# Side-chain swaps in an antibody Fv against ZapA

The target is cell division protein ZapA: MSLHSQSINVVNILGTEYSLKAPEGEEQTLSQAAHMLNVALSETKRKFPTLIGDKLLVLAALNLCSRQIELQREHQRTLEQTQAKVDAAVDAIARTLGEP

The starting Fv, with heavy (HC) and light (LC) chains each numbered sequentially: VH: EVQLVESGGGLVQPGGSLRLSCAASGFTFSRYDMNWVRQAPGKGLEWVGEIVTHLSKTTTHYAESVKGRFTISRDDSKNSLYLQMNSLKTEDTAVYYCARGGDYHDTDSELRNGMDPWGQGTTVTVSS VL: DIVMTQTPLSLSVTPGQPASISCKSSQSLLLNGAVTFLNWVLQKPGQSPQRLIYEVSNRSSGVPDRFSGSGSGTDFTLKISRVEAEDVGVYYCMQSLKGTTFGQGTKLEIK

All structures and binding effects described here are computed estimates, and none has been tested in an experiment.

## CDR-L1 and the ZapA helix from N38 to R46

The first mutant was LC F37D, which replaced a phenylalanine lying against ZapA E43 and R46. It was predicted to bind far worse than the starting design. The model gave no reliable placement for the complex, so there were no new contacts to read. Losing the broad ring and putting a negative charge near ZapA E43 could both have contributed.

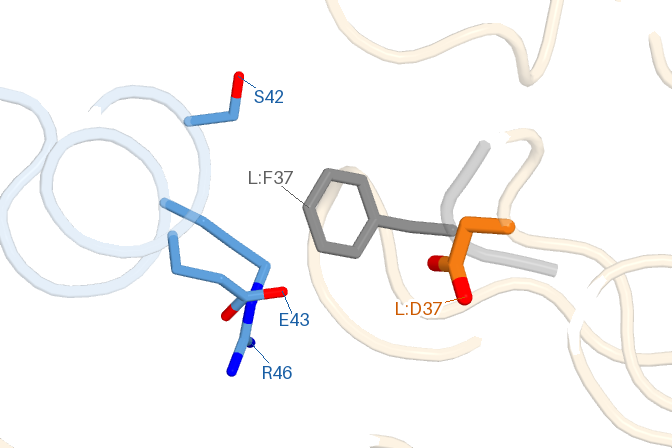
LC F37D beside ZapA S42, E43 and R46, with the old side chain in gray, the new one in orange and target residues in blue. In every panel, a dashed line is a polar contact in that particular model; the text goes by what most predictions agree on, which may be fewer bonds.

LC A34K changed a small residue that rested on ZapA N38. Predicted binding was far weaker than for the start, and the binding geometry became uncertain. A long, charged lysine may be hard to accommodate where only a methyl group had met the helix.

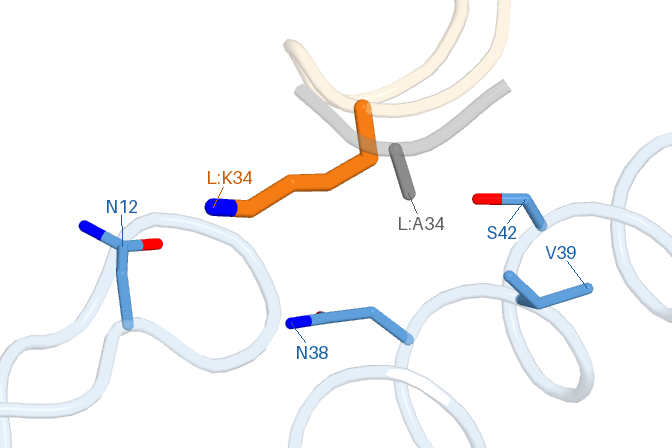
LC A34K with ZapA N12, N38, V39 and S42.

LC F37E returned to the ring over ZapA E43 and R46. The swap was predicted to be strongly deleterious, leaving the start as the running best. Again no dependable arrangement emerged. Glutamate reaches one carbon farther than aspartate, but extra length apparently did not make an acid a substitute for a flat aromatic face.

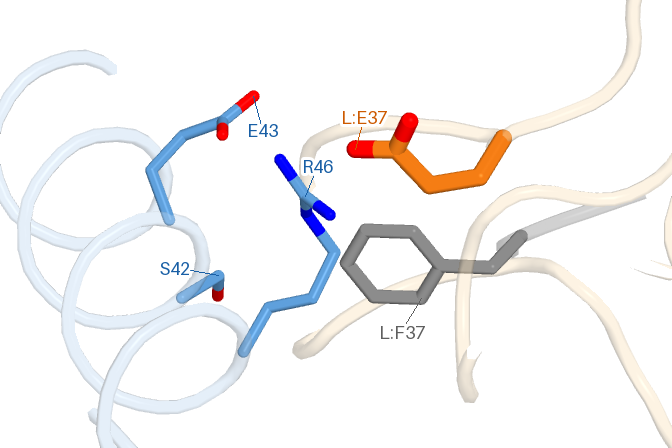
LC F37E with ZapA S42, E43 and R46.

## The HC loops and CDR-L1 across two ZapA helices

HC L55H + HC H105L altered two loops at once. In CDR-H2, L55 had touched ZapA L62 and N63, while H105 in CDR-H3 had leaned on ZapA R67. This mutant was predicted to bind better and became the running best. HC H55 kept the contact with ZapA L62 and hydrogen-bonded to N63, and HC L105 settled against ZapA S66. Hydrogen bonds also appeared from HC H54 to ZapA N63 and from the HC Y104 backbone to ZapA R67, although HC R112 left ZapA V39 and came near the like-charged R67. The added hydrogen bonds may explain the gain, but neither swap can be credited alone.

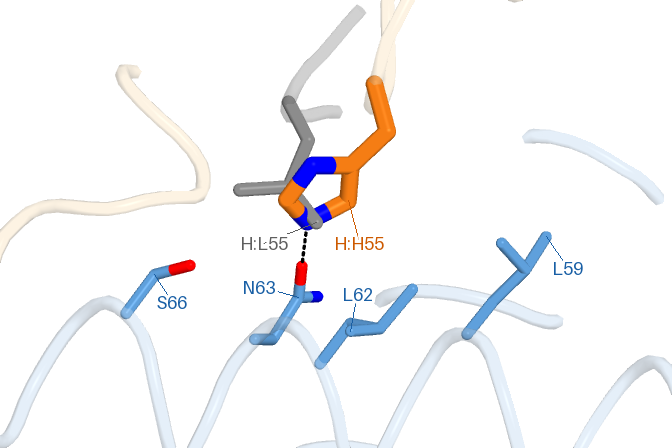
HC L55H with ZapA L59, L62, N63 and S66.

Next came HC T53V + LC F37Y. In the running best, HC T53 made a backbone hydrogen bond to ZapA K47, and LC F37 lay on ZapA R46. The pair was predicted to be neutral and was not kept. Valine preserved the backbone bond, which needs no particular side chain. Tyrosine covered ZapA E43 and R46 and added hydrogen bonds to S42 and E43. Contacts elsewhere came and went, including loss of the salt bridge from HC E50 to ZapA R46. Keeping a ring probably preserved the fit, with gains and losses roughly cancelling.

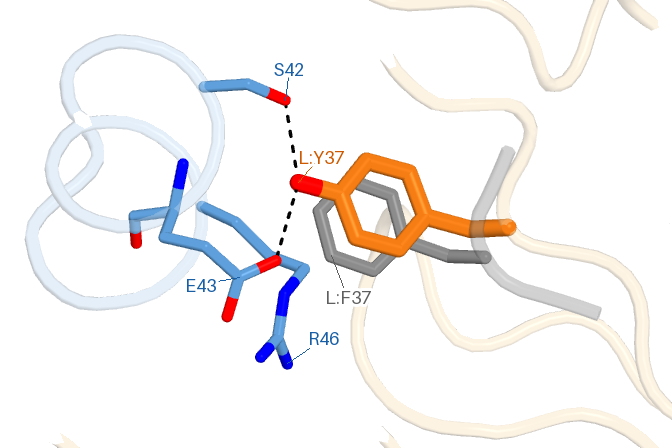
LC F37Y with ZapA S42, E43 and R46.

LC N32F replaced a CDR-L1 asparagine that hydrogen-bonded to ZapA S42. Predicted binding was stronger, and the swap joined the running best. The phenylalanine spread across ZapA L14, L41, S42, K45 and L56, while a few HC contacts around ZapA N63 and S66 shifted. The leucines and the hydrocarbon stem of the lysine offer a greasy patch, and covering it was probably worth more than a hydrogen bond for which water also competes.

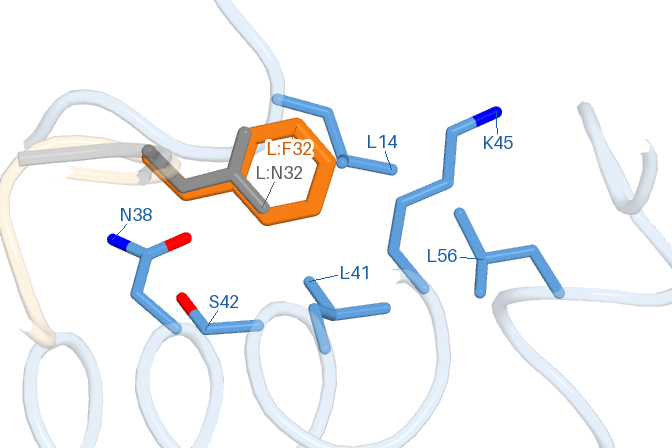
LC N32F with ZapA L14, N38, L41, S42, K45 and L56.

In HC R112K + LC F37P, the outgoing CDR-H3 arginine had formed a salt bridge with ZapA E43 and touched R67, and the phenylalanine had contacted ZapA S42 and R46. The mutant was predicted to bind far worse than the running best and could not be positioned with confidence. Lysine keeps the charge but lacks arginine's flat hydrogen-bonding group, while proline removes the aromatic ring and constrains the backbone. Either or both could have been responsible.

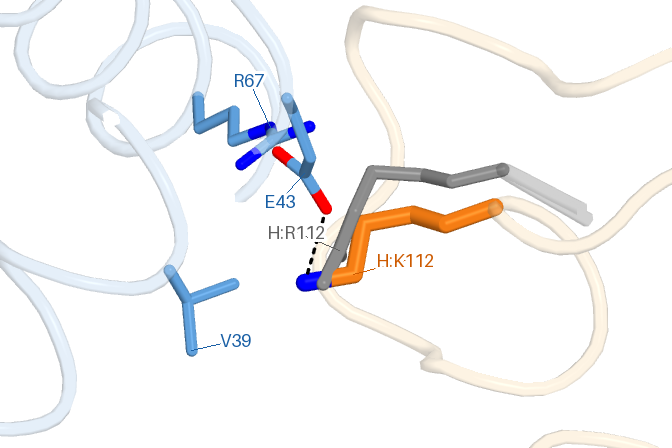
HC R112K with ZapA V39, E43 and R67.

## Around ZapA R46, R67 and E70

HC R31W + LC S96D involved a CDR-H1 arginine salt-bridged to ZapA E70 and a CDR-L3 serine whose backbone hydrogen-bonded to ZapA R46. The combination was predicted to be deleterious and was dropped. Tryptophan still touched ZapA E70 but could not pair with its charge, and aspartate kept only the backbone bond to R46. A salt bridge thus seems to have been lost without a replacement, though the swaps were not tested separately.

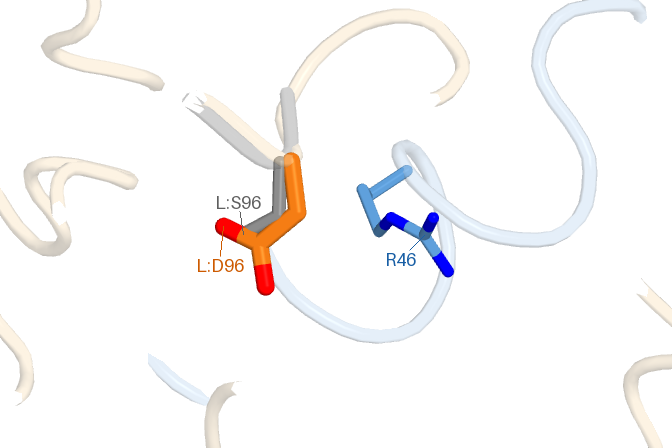
LC S96D with ZapA R46.

HC L105K changed the leucine sitting against ZapA S66. Predicted binding was much weaker than for the running best, with no trustworthy structure to inspect. Histidine and leucine, both largely uncharged, had been accommodated here, so a full positive charge close to ZapA R67 is a plausible cause.

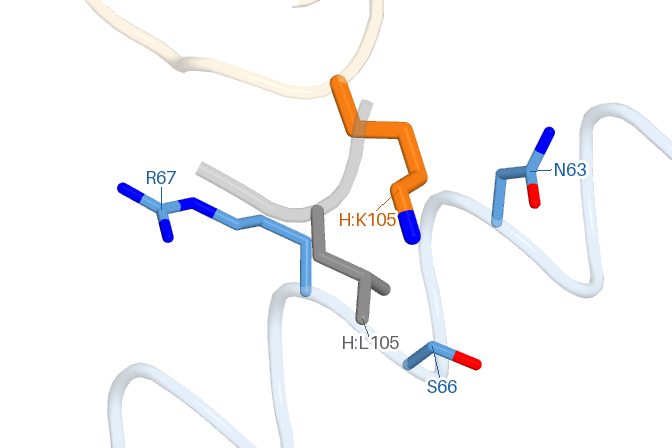
HC L105K with ZapA N63, S66 and R67.

## CDR-H2 and CDR-L1 on ZapA's nonpolar surfaces

HC H54M + HC H55L replaced adjacent histidines, restoring the original leucine at position 55. HC H54 had contacted ZapA F48, L59 and N63, while HC H55 had touched ZapA L62 and N63 and hydrogen-bonded to S66. The pair was predicted to be beneficial and was carried forward. Methionine retained the contacts at position 54 and also reached ZapA T44 and K47, and leucine lay against ZapA L59, L62 and N63. Further contacts included HC K57 with ZapA L51 and HC L105 with ZapA R67. Nonpolar side chains probably suited this phenylalanine- and leucine-rich surface better than two imidazoles, although each swap's share is unknown.

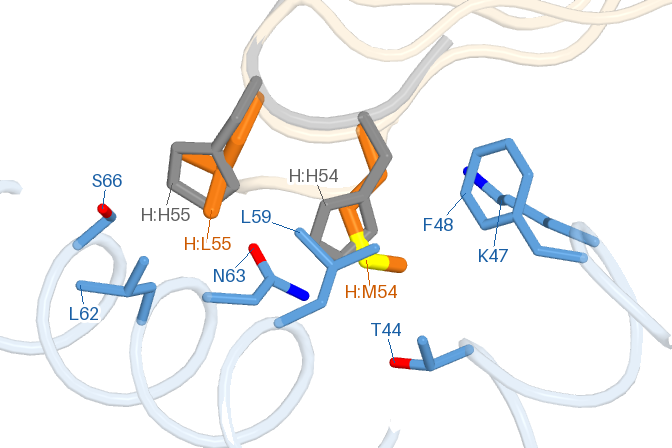
HC H54M + HC H55L with ZapA T44, K47, F48, L59, L62, N63 and S66.

HC T53Q + LC F37I revisited the threonine bonded through its backbone to ZapA K47 and the ring on ZapA S42 and R46. This mutant was predicted to bind far worse than the new running best. Glutamine kept the backbone bond, but isoleucine only grazed ZapA R46. LC V35 also lost contact with ZapA S42, and LC S96 lost its bond to ZapA R46. That pattern suggests a branched side chain could not stand in for the ring, without ruling out a cost from the glutamine.

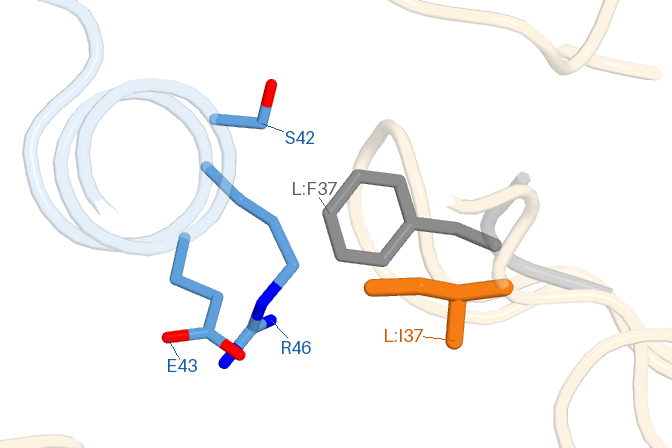
LC F37I with ZapA S42, E43 and R46.

LC F37R changed the same phenylalanine on ZapA S42 and R46, this time alone. Predicted binding was weaker. The new arginine sat close to ZapA R46, positive beside positive, and neighboring CDR-L1 contacts with ZapA V39 and S42 disappeared. Charge repulsion and the loss of ring packing were the likely costs.

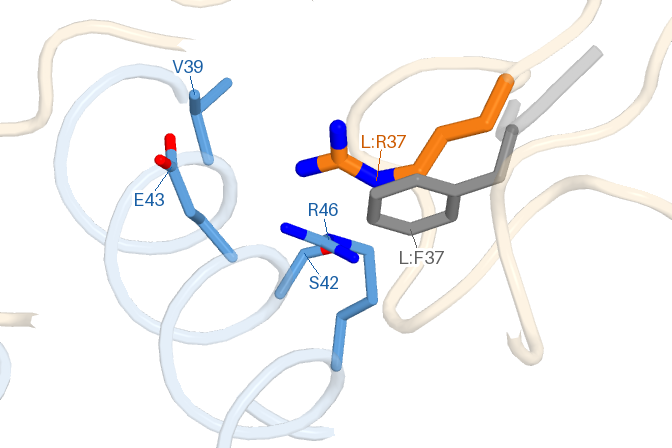
LC F37R with ZapA V39, S42, E43 and R46.

LC F32Y added a hydroxyl to the ring that now covered ZapA L14, L41, S42 and K45. Predicted binding was about the same, so phenylalanine stayed. Tyrosine touched the same residues, suggesting that the ring did the work and the hydroxyl was simply tolerated.

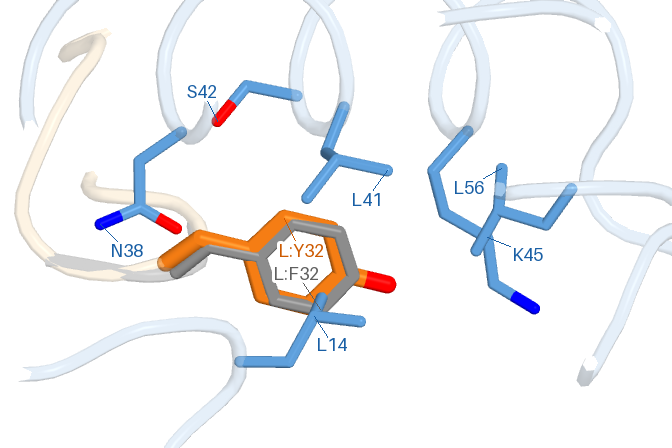
LC F32Y with ZapA L14, N38, L41, S42, K45 and L56.

## The HC beside ZapA R46, K47 and F48

HC D33L replaced a CDR-H1 aspartate that formed salt bridges with both ZapA R46 and K47. It was predicted to be highly deleterious. Leucine made little contact with either residue. The HC T53 bond to ZapA K47, the HC M54 contact with ZapA T44 and the HC R31 salt bridge to ZapA E70 also vanished, and new contacts elsewhere did not compensate. The aspartate probably both balanced the basic pair and helped position the surrounding loops.

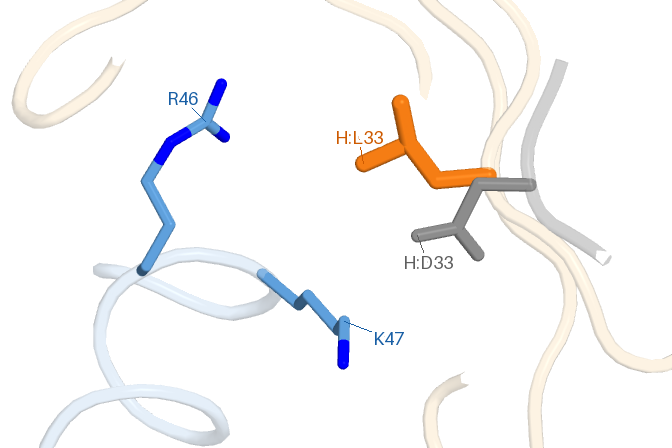
HC D33L with ZapA R46 and K47.

HC T58I altered a CDR-H2 threonine that only brushed ZapA F48. The swap was predicted to be neutral, and the running best was unchanged. Isoleucine stayed just as marginal, so this position probably lies too far out for added hydrophobicity to matter.

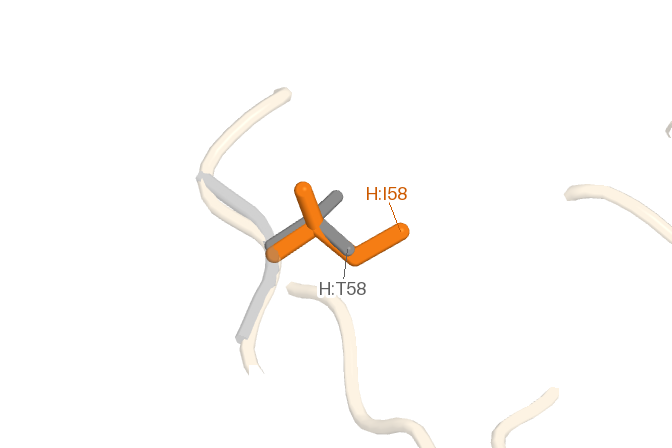
HC T58I, with no ZapA residue near enough to be drawn.

## What ZapA wants from a binder

The best design overall carried HC H54M + HC H105L + LC N32F and was predicted to bind far better than the start, with a confidently modeled interface.

Its sequence: VH: EVQLVESGGGLVQPGGSLRLSCAASGFTFSRYDMNWVRQAPGKGLEWVGEIVTMLSKTTTHYAESVKGRFTISRDDSKNSLYLQMNSLKTEDTAVYYCARGGDYLDTDSELRNGMDPWGQGTTVTVSS VL: DIVMTQTPLSLSVTPGQPASISCKSSQSLLLFGAVTFLNWVLQKPGQSPQRLIYEVSNRSSGVPDRFSGSGSGTDFTLKISRVEAEDVGVYYCMQSLKGTTFGQGTKLEIK

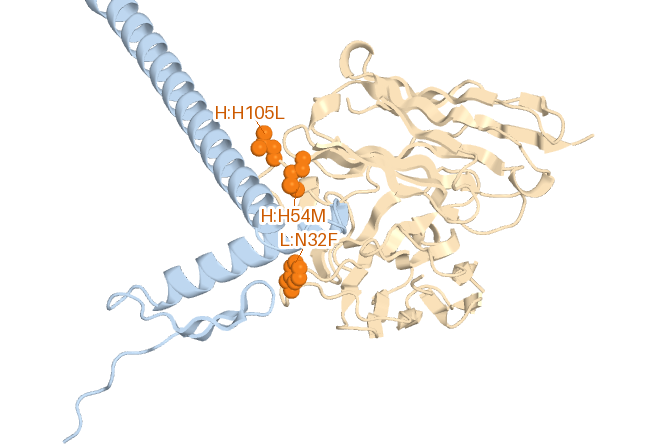
The whole complex, with ZapA in pale blue, the Fv in pale orange and the side chains that differ from the start as orange spheres.

The predictions favor two aromatic side chains in CDR-L1. LC 32 covers the patch around ZapA L14 and L41, where phenylalanine and tyrosine fared alike. LC 37 lies against ZapA S42 and R46 and favors phenylalanine, with tyrosine tolerated in a double mutant.

On the HC, they favor an acid at position 33 facing ZapA R46 and K47. They also favor nonpolar M54 and L55 on the ZapA F48, L59 and L62 surface, and an uncharged residue such as leucine at HC 105, although those gains came from paired swaps. The salt bridges from HC R31 to ZapA E70 and HC R112 to ZapA E43 look worth keeping, with the same caveat. HC 58 appears to offer little.

The models argue against either charge at LC 37, lysine at LC 34 or HC 105, and a hydrophobic replacement for HC D33. Proline and isoleucine at LC 37 are also suspect, since each appeared in a double mutant with far weaker predicted binding.